# Replacement by replacement: a minibinder for a DUF2171 protein

The target is a bacterial DUF2171 domain-containing protein.

Target sequence: MVDVSQIKEHAEVIGADGVHVGTVDHVDGDRIKLTKNDSPSTEDGQGAKHHYLPVGLVAAVEGDTVRLSATAQNAQDLFEEDE

Starting minibinder: SREAKIMRILGDIFQNELEKYGPDEVLEMYSSPKYDVHYLFVNKQVRKFFGVNISKKDLVNIIRKTLSLREGKSPAELGKIFQKELSSKVLSLR

Folding the sequences together gives this model.
């Protein structure tokens, strides 16, 4: 099972399919905050927002890699934003 | 529809968890108070897309029913069964 304390800053987040999802900024409660470089810009053209993934999506922490139970596309469909 | 899409996503997640961990561990992921984040994630989606709560007991019962049918079935087939049973339960709660 997953030990959330093992999720490192700068860890790569990959989907169940091995496809890149994003990069960990830090764990924020029950969510993982992703860096802005992997986050799309807002619809109004402001700078990129941080996207969050629920920690319940994490299947494994493998060194500097966080693997999800969702494919990368499904993970992107599940992104949350702090607006 | 958004409702159909989220149920497909939840079924795919269940399939992937079965492929990674196997049935006994997946049941523990959702039934144990130690790993409550997985139940909370599912209920959050149910609330967001359907406006209801699914209880942990009901979710765990759906998982037990799905896993009781596992003989001769792939994780993908079990993911589809989970999707169907979850959808049916959630719609009954509306």
């Amino acid at each position: 099972m997953v030990d959330v304390s093992q999720i490192k800053e700068h860890a790569e987040v990959i989907g169940a399919d091995g496809v890149h999802v994003g990069t960990v900024d830090h764990v924020d409660g029950d969510r993982i905050k992703l860096t802005k470089n992997d986050s799309p810009s807002t619809e109004d053209g402001q700078g990129a927002k941080h996207h969050y993934l629920p920690v319940g999506l994490v299947a494994a922490v493998e060194g500097d890699t966080v693997r999800l139970s969702a494919t990368a596309q499904n993970a992107q469909d599940l992104f949350e934003e702090d607006e | 529809s958004r409702e159909a899409k989220i149920m497909r996503i939840l079924g795919d997640i269940f399939q992937n968890e079965l492929e990674k961990y196997g049935p006994d561990e997946v049941l523990e992921m959702y039934s144990s108070p130690k790993y409550d984040v997985h139940y909370l994630f599912v209920n959050k989606q149910v609330r967001k897309f359907f406006g209801v709560n699914i209880s942990k007991k009901d979710l765990v019962n759906i998982i037990r029913k799905t896993l009781s049918l596992r003989e001769g079935k792939s994780p993908a087939e079990l993911g589809k069964i989970f999707q169907k049973e979850l959808s049916s339960k959630v719609l009954s709660l509306r």

Every structure and binding outcome here comes from prediction rather than measurement.

## 1. I13L/Y35S

The starting design is the first incumbent, the design a mutant is built on and compared with. Its I13, in helix 1, rests against target L57, S69 and A70, and its loop residue Y35 meets target M1. This mutant carries I13L/Y35S.

Predicted affinity declines from the incumbent. Both new side chains keep the same partners, so altered branching at 13 or the missing ring at 35 may loosen the fit, but the two effects cannot be separated.

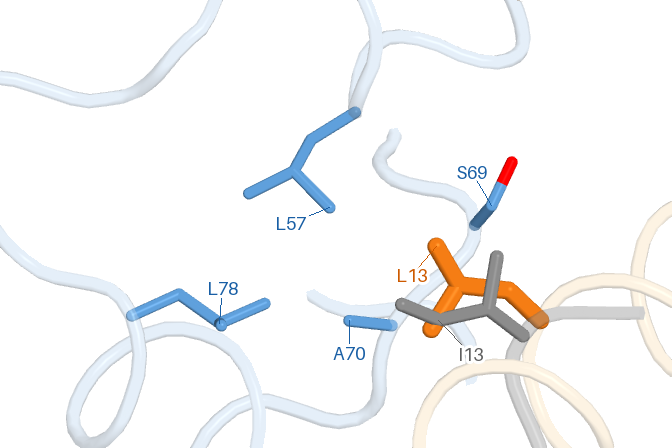
I13L beside target L57, S69, A70 and L78, with the old side chain in gray, the new one in orange and target residues in blue. The close-ups each come from a single predicted structure, whose polar contacts are dashed; the description keeps to bonds found in a majority of the models.

## 2. I9V

I9V shortens a helix 1 side chain that lies against target N74 and L78.

For predicted binding to the target, the replacement is harmful. Valine still reaches N74 but loses L78, suggesting that isoleucine's extra carbon supplies a useful hydrophobic contact.

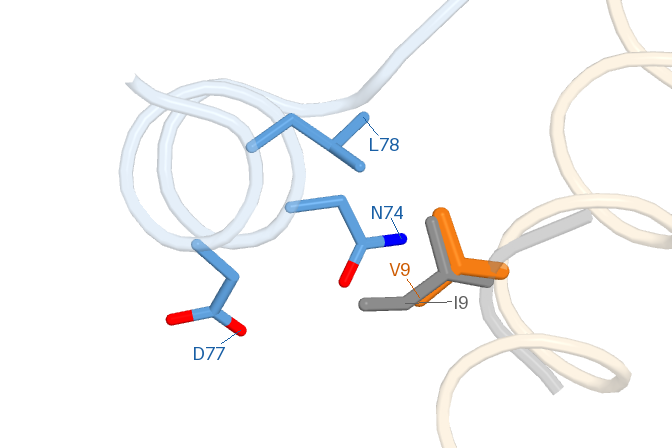
I9V with target N74, D77 and L78.

## 3. Y35T/H38T

Binder Y35 contacts target M1, while H38, in helix 3, sits against target G56 and hydrogen-bonds to its backbone. Both become threonine.

The pair is detrimental to modelled binding. T35 retains M1, but T38 has no lasting contact, and binder V37 loses target G56. Threonine is probably too short for the backbone hydrogen bond, although Y35T may share the cost.

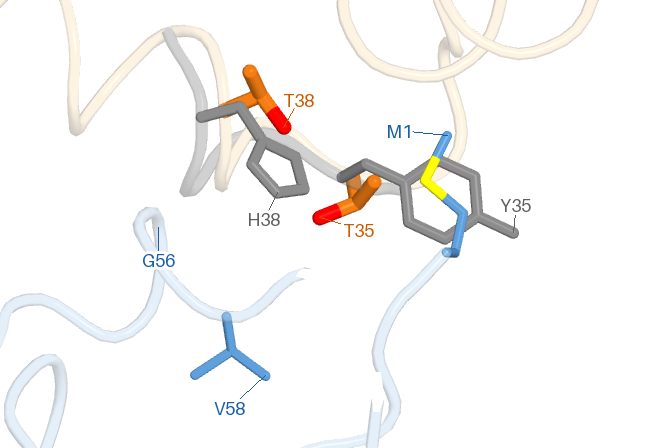
Y35T/H38T with target M1, G56 and V58.

## 4. D12N

In binder helix 1, D12 hydrogen-bonds to target N74. D12N removes its charge while preserving its shape.

Predicted affinity shows no real departure from the incumbent, which stays. N12 only grazes target S69 and N74, so the original hydrogen bond appears to add little.

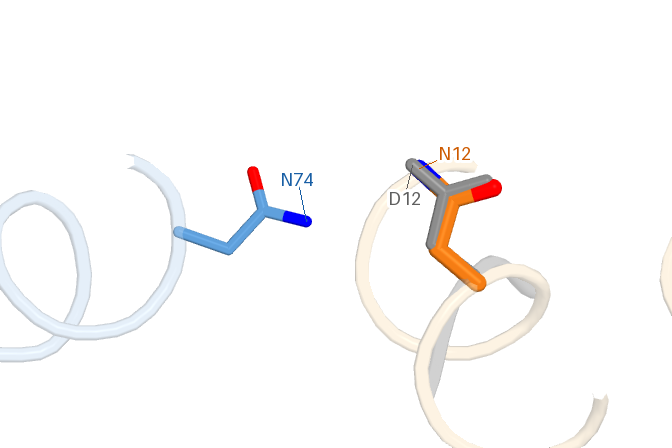
D12N with target N74.

## 5. E25D

E25D shortens an acidic side chain in helix 2 that just brushes target M1.

For computed binding, the replacement is inconsequential and is not kept. D25 settles more firmly against M1, but a contact with this potentially mobile chain end may be worth little.

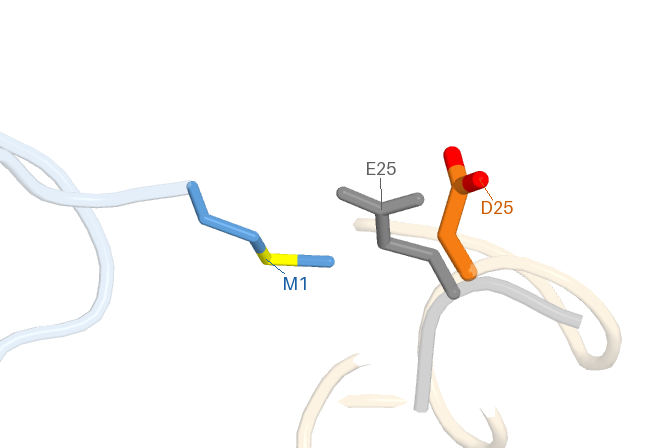
E25D with target M1.

## 6. E17Q

Binder E17, in helix 1, leans on target S69. E17Q exchanges its carboxylate for an amide.

The predicted effect on binding is neutral, and the incumbent stands. Q17 makes only glancing contact with target G56 and S69, and binder D12 loses its hydrogen bond to target N74. Neither that bond nor the charge at 17 seems essential.

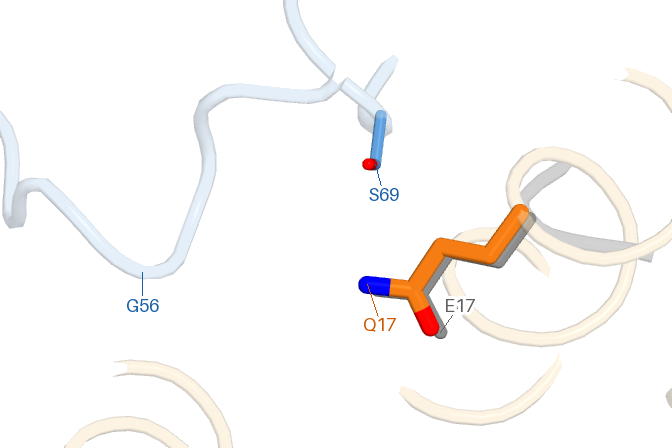
E17Q with target G56 and S69.

## 7. K5V/I13V

Two helix 1 residues become valine: K5, which lies against target D77 and forms a salt bridge with it, and I13, which meets target L57, S69 and A70.

Modelled affinity stays level with the incumbent, so neither replacement is retained. V5 has no persistent partner, and V13 loses L57 while keeping S69 and A70. Surface salt bridges compete with water and often contribute little, though the two replacements could also be offsetting each other.

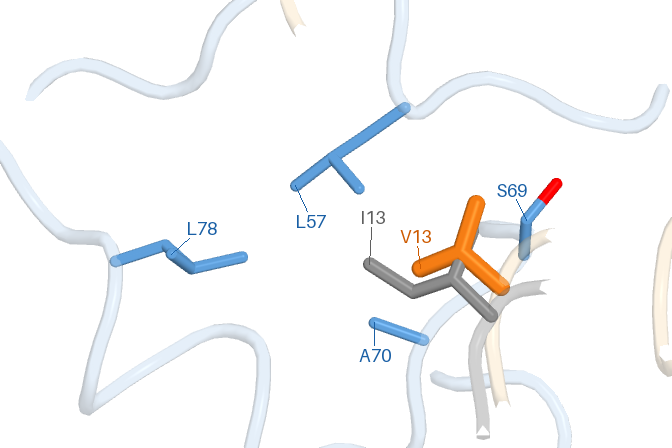
I13V with target L57, S69, A70 and L78.

## 8. I9Y

I9Y puts an aromatic ring where the helix 1 isoleucine meets target N74 and L78.

For predicted binding, this is severely harmful. The mutant cannot be placed reliably on the target, so its contacts are unknown. Taken with I9V, this suggests a snug site that valine underfills and tyrosine overcrowds.

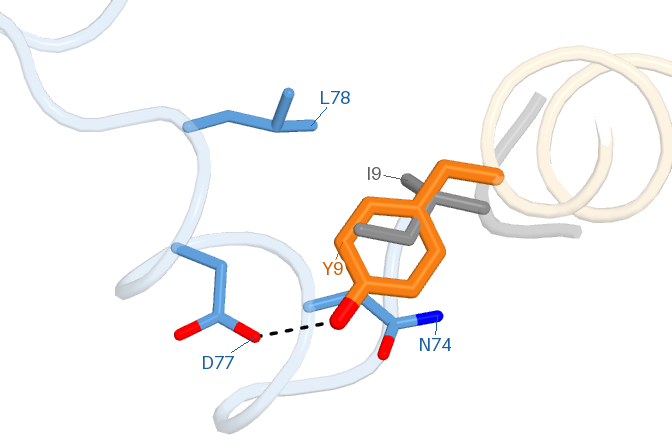
I9Y with target N74, D77 and L78.

## 9. E17A

E17A trims the helix 1 glutamate that rests on target S69 to a methyl group.

The replacement is detrimental to computed binding. A17 makes no sustained contact with the target. Since glutamine is tolerated, length may matter more than charge in this background.

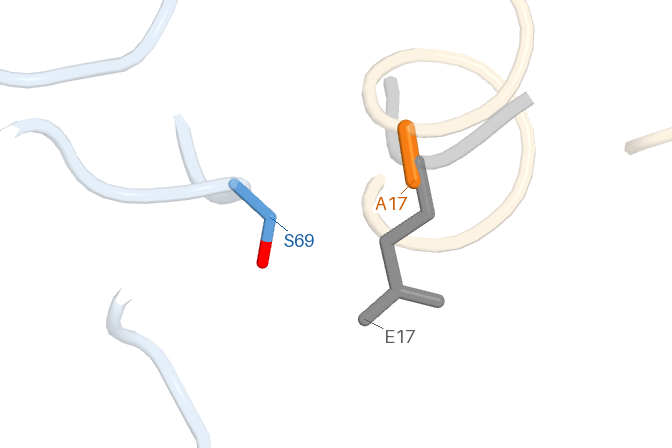
E17A with target S69.

## 10. Q45L

Binder Q45, in helix 3, lightly touches target L78. Q45L makes it hydrophobic.

Predicted affinity falls below the incumbent's. L45 does nestle against L78, normally a favorable pairing, so the contacts do not explain the decline.

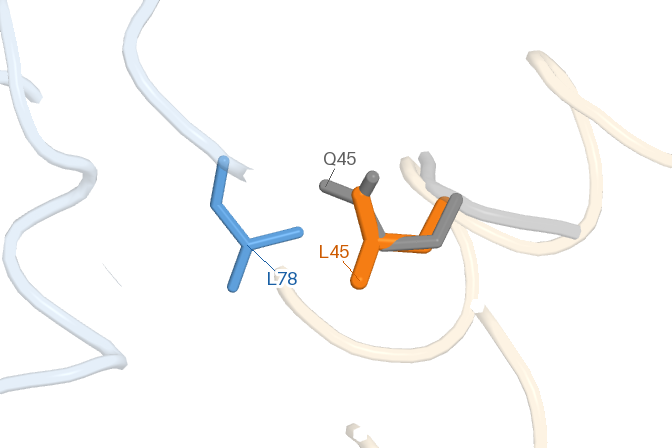
Q45L with target L78.

## 11. Y21L

In helix 1, binder Y21 lies against target A59 and hydrogen-bonds to its backbone. Y21L substitutes a smaller, nonpolar side chain.

For predicted binding, the replacement is beneficial, and this mutant becomes the incumbent. L21 gives up the hydrogen bond and only skims A59. Binder F41 gains contact with target G56, but it also does so in several mutants that fare no better. Removing the ring may let the binder seat more comfortably, though the contacts do not establish this.

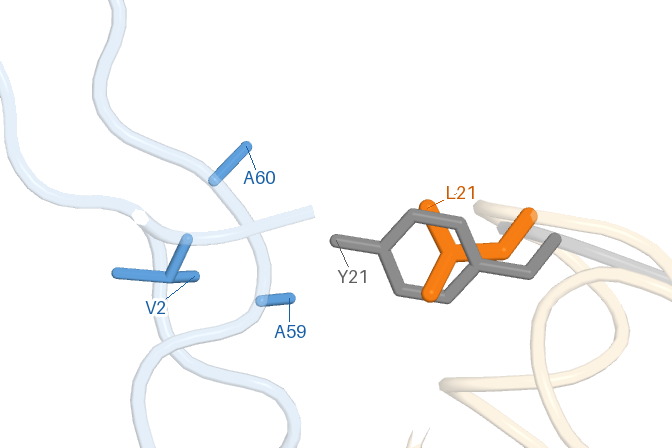
Y21L with target V2, A59 and A60.

## 12. M29I/H38D

With L21 in place, this mutant replaces M29 in helix 2, which grazes target M1, and H38 in helix 3, which contacts target G56 and hydrogen-bonds to its backbone.

The pair is strongly detrimental to modelled binding. I29 sits closer against M1, but D38 loses the hydrogen bond and scarcely reaches G56, and binder V37 loses G56 too. Aspartate cannot ordinarily donate a hydrogen bond, and its charge is costly to bury. That makes H38D a plausible cause, without excluding M29I.

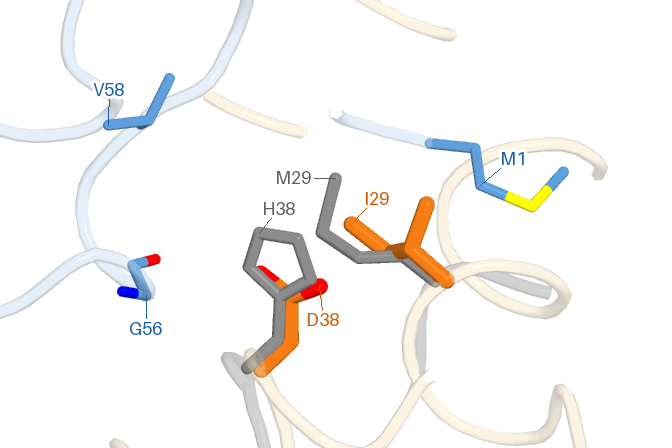
M29I/H38D with target M1, G56 and V58.

## 13. K20I

Binder K20, in helix 1, forms a salt bridge with target E62 but also lies against the positively charged target R67. K20I removes its charge.

Predicted affinity improves on the incumbent, and K20I is carried forward with Y21L. I20 rests against target A59 and R67. Relieving the repulsion and adding a nonpolar contact probably outweigh the lost salt bridge.

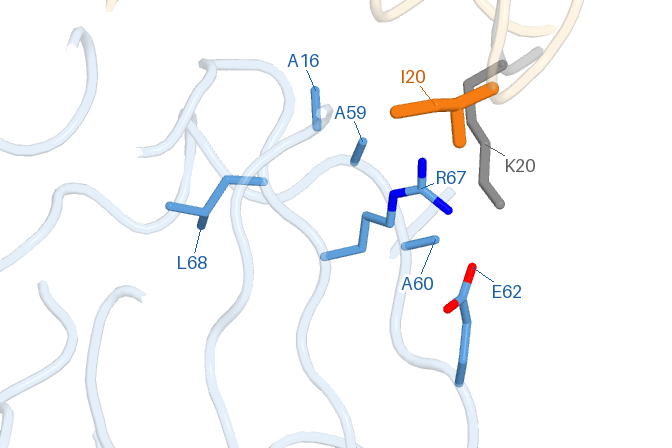
K20I with target A16, A59, A60, E62, R67 and L68.

## 14. F41Y

F41Y adds a hydroxyl to the helix 3 ring that covers target P54, G56, L57 and L78.

For computed binding, the addition is harmful. Y41 keeps the first three partners but loses L78, even as binder E17 gains a hydrogen bond to target S69 and binder E25 meets target M1. The polar hydroxyl probably suits this hydrophobic patch poorly.

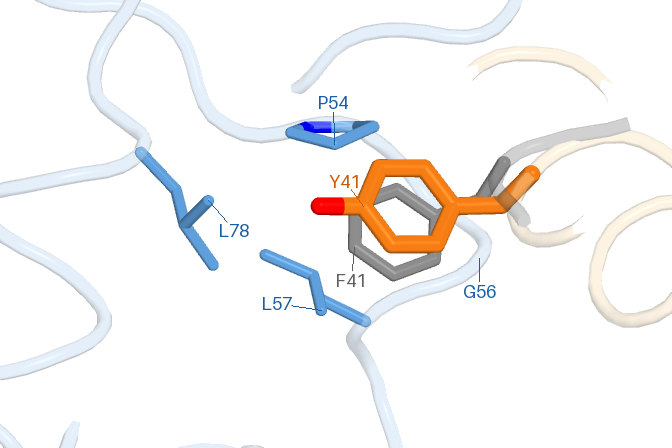
F41Y with target P54, G56, L57 and L78.

## 15. E17A

E17A is now made in the K20I/Y21L background, where the helix 1 glutamate still contacts target S69.

Here it is neutral for predicted binding and is not adopted. A17 just brushes S69. Binder Y35 gains target V4, while binder H38 gains target V2 and moves its backbone hydrogen bond from target G56 to V58. These shifts may offset the shorter side chain. The contrast with mutant 9 shows that a replacement's effect can depend on its background.

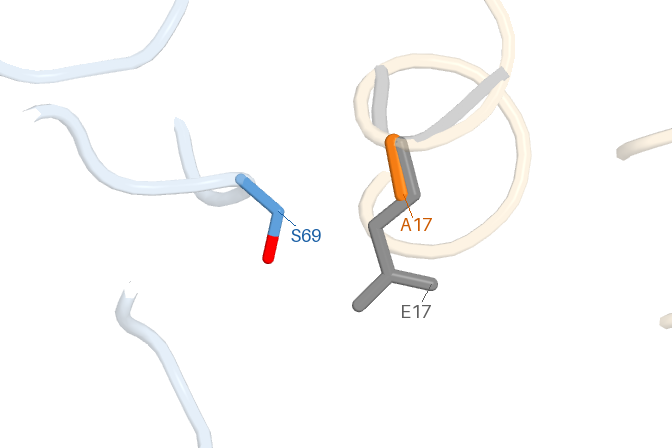
E17A with target S69.

## 16. L21F/V37H

Binder L21, in helix 1, skims target A59, and V37, in helix 3, meets target V55 and G56. This mutant puts a ring at each position.

Modelled affinity declines from the incumbent. F21 contacts target M1 and A59 and H37 keeps valine's partners, but binder I20 loses A59. The ring at 21 may crowd its neighbor, consistent with leucine outperforming tyrosine, although V37H could also be responsible.

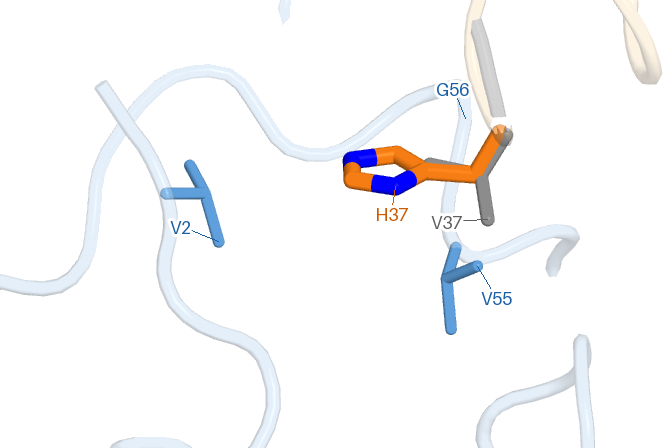
V37H with target V2, V55 and G56.

## 17. E28K/H38Y

E28K reverses the charge of a helix 2 residue that contacts target M1. H38Y enlarges the helix 3 residue that touches target G56 and hydrogen-bonds to its backbone.

For predicted binding, the pair is beneficial and becomes the incumbent. K28 keeps M1, while Y38 lies against target V2 and G56 and hydrogen-bonds to the backbones of V2 and V58. Binder E25 gains target M1, and binder V37 loses G56. Tyrosine's reach offers a likely explanation, but lysine may also suit this acidic target, and neither replacement is tested alone.

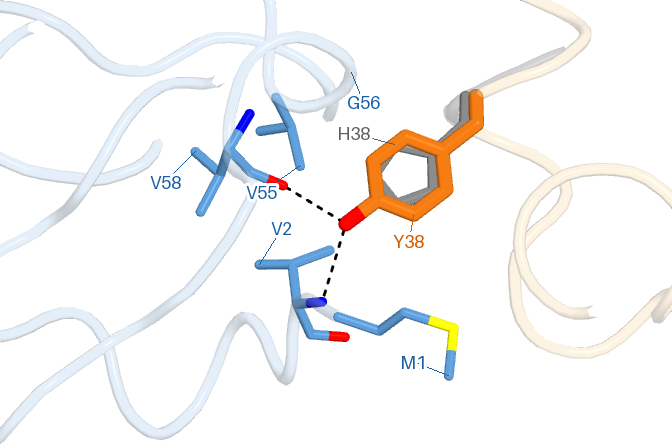
E28K/H38Y with target M1, V2, V55, G56 and V58.

## What the target wants from a binder

The best design carries K20I/Y21L/E28K/H38Y. Its predicted binding is far better than the starting design's, and its interface is modelled with confidence.

Final minibinder: SREAKIMRILGDIFQNELEILGPDEVLKMYSSPKYDVYYLFVNKQVRKFFGVNISKKDLVNIIRKTLSLREGKSPAELGKIFQKELSSKVLSLR

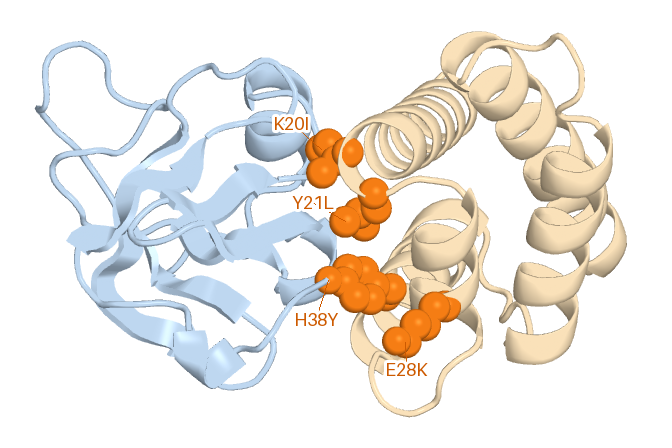
The final complex, with the target in pale blue, the binder in pale orange and the side chains that differ from the start as orange spheres.

The predictions favor closely fitted hydrophobic side chains from binder helices 1 and 3 around target L57 and L78. Position 9 prefers isoleucine to valine and especially to tyrosine, and position 41 prefers phenylalanine to tyrosine. Binder I13 covers target L57, S69 and A70, with valine tolerated alongside K5V. Binder N16 hydrogen-bonds to the backbone of target S69 and K44 pairs with target E80, but neither is tested.

Near target A59 and R67, the predictions favor aliphatic residues at binder positions 20 and 21 over a positive charge at 20 or a ring at 21. At binder position 38 they point to an aromatic side chain that can hydrogen-bond to the target backbone, with tyrosine present in the best design. Threonine and aspartate there appear only in paired replacements predicted to bind worse.

The charges at binder positions 12 and 17, and possibly 5, seem dispensable. The predictions caution most against bulk at position 9, a short acidic residue at 38, and assuming that an added contact, such as leucine at 45 against target L78, must help.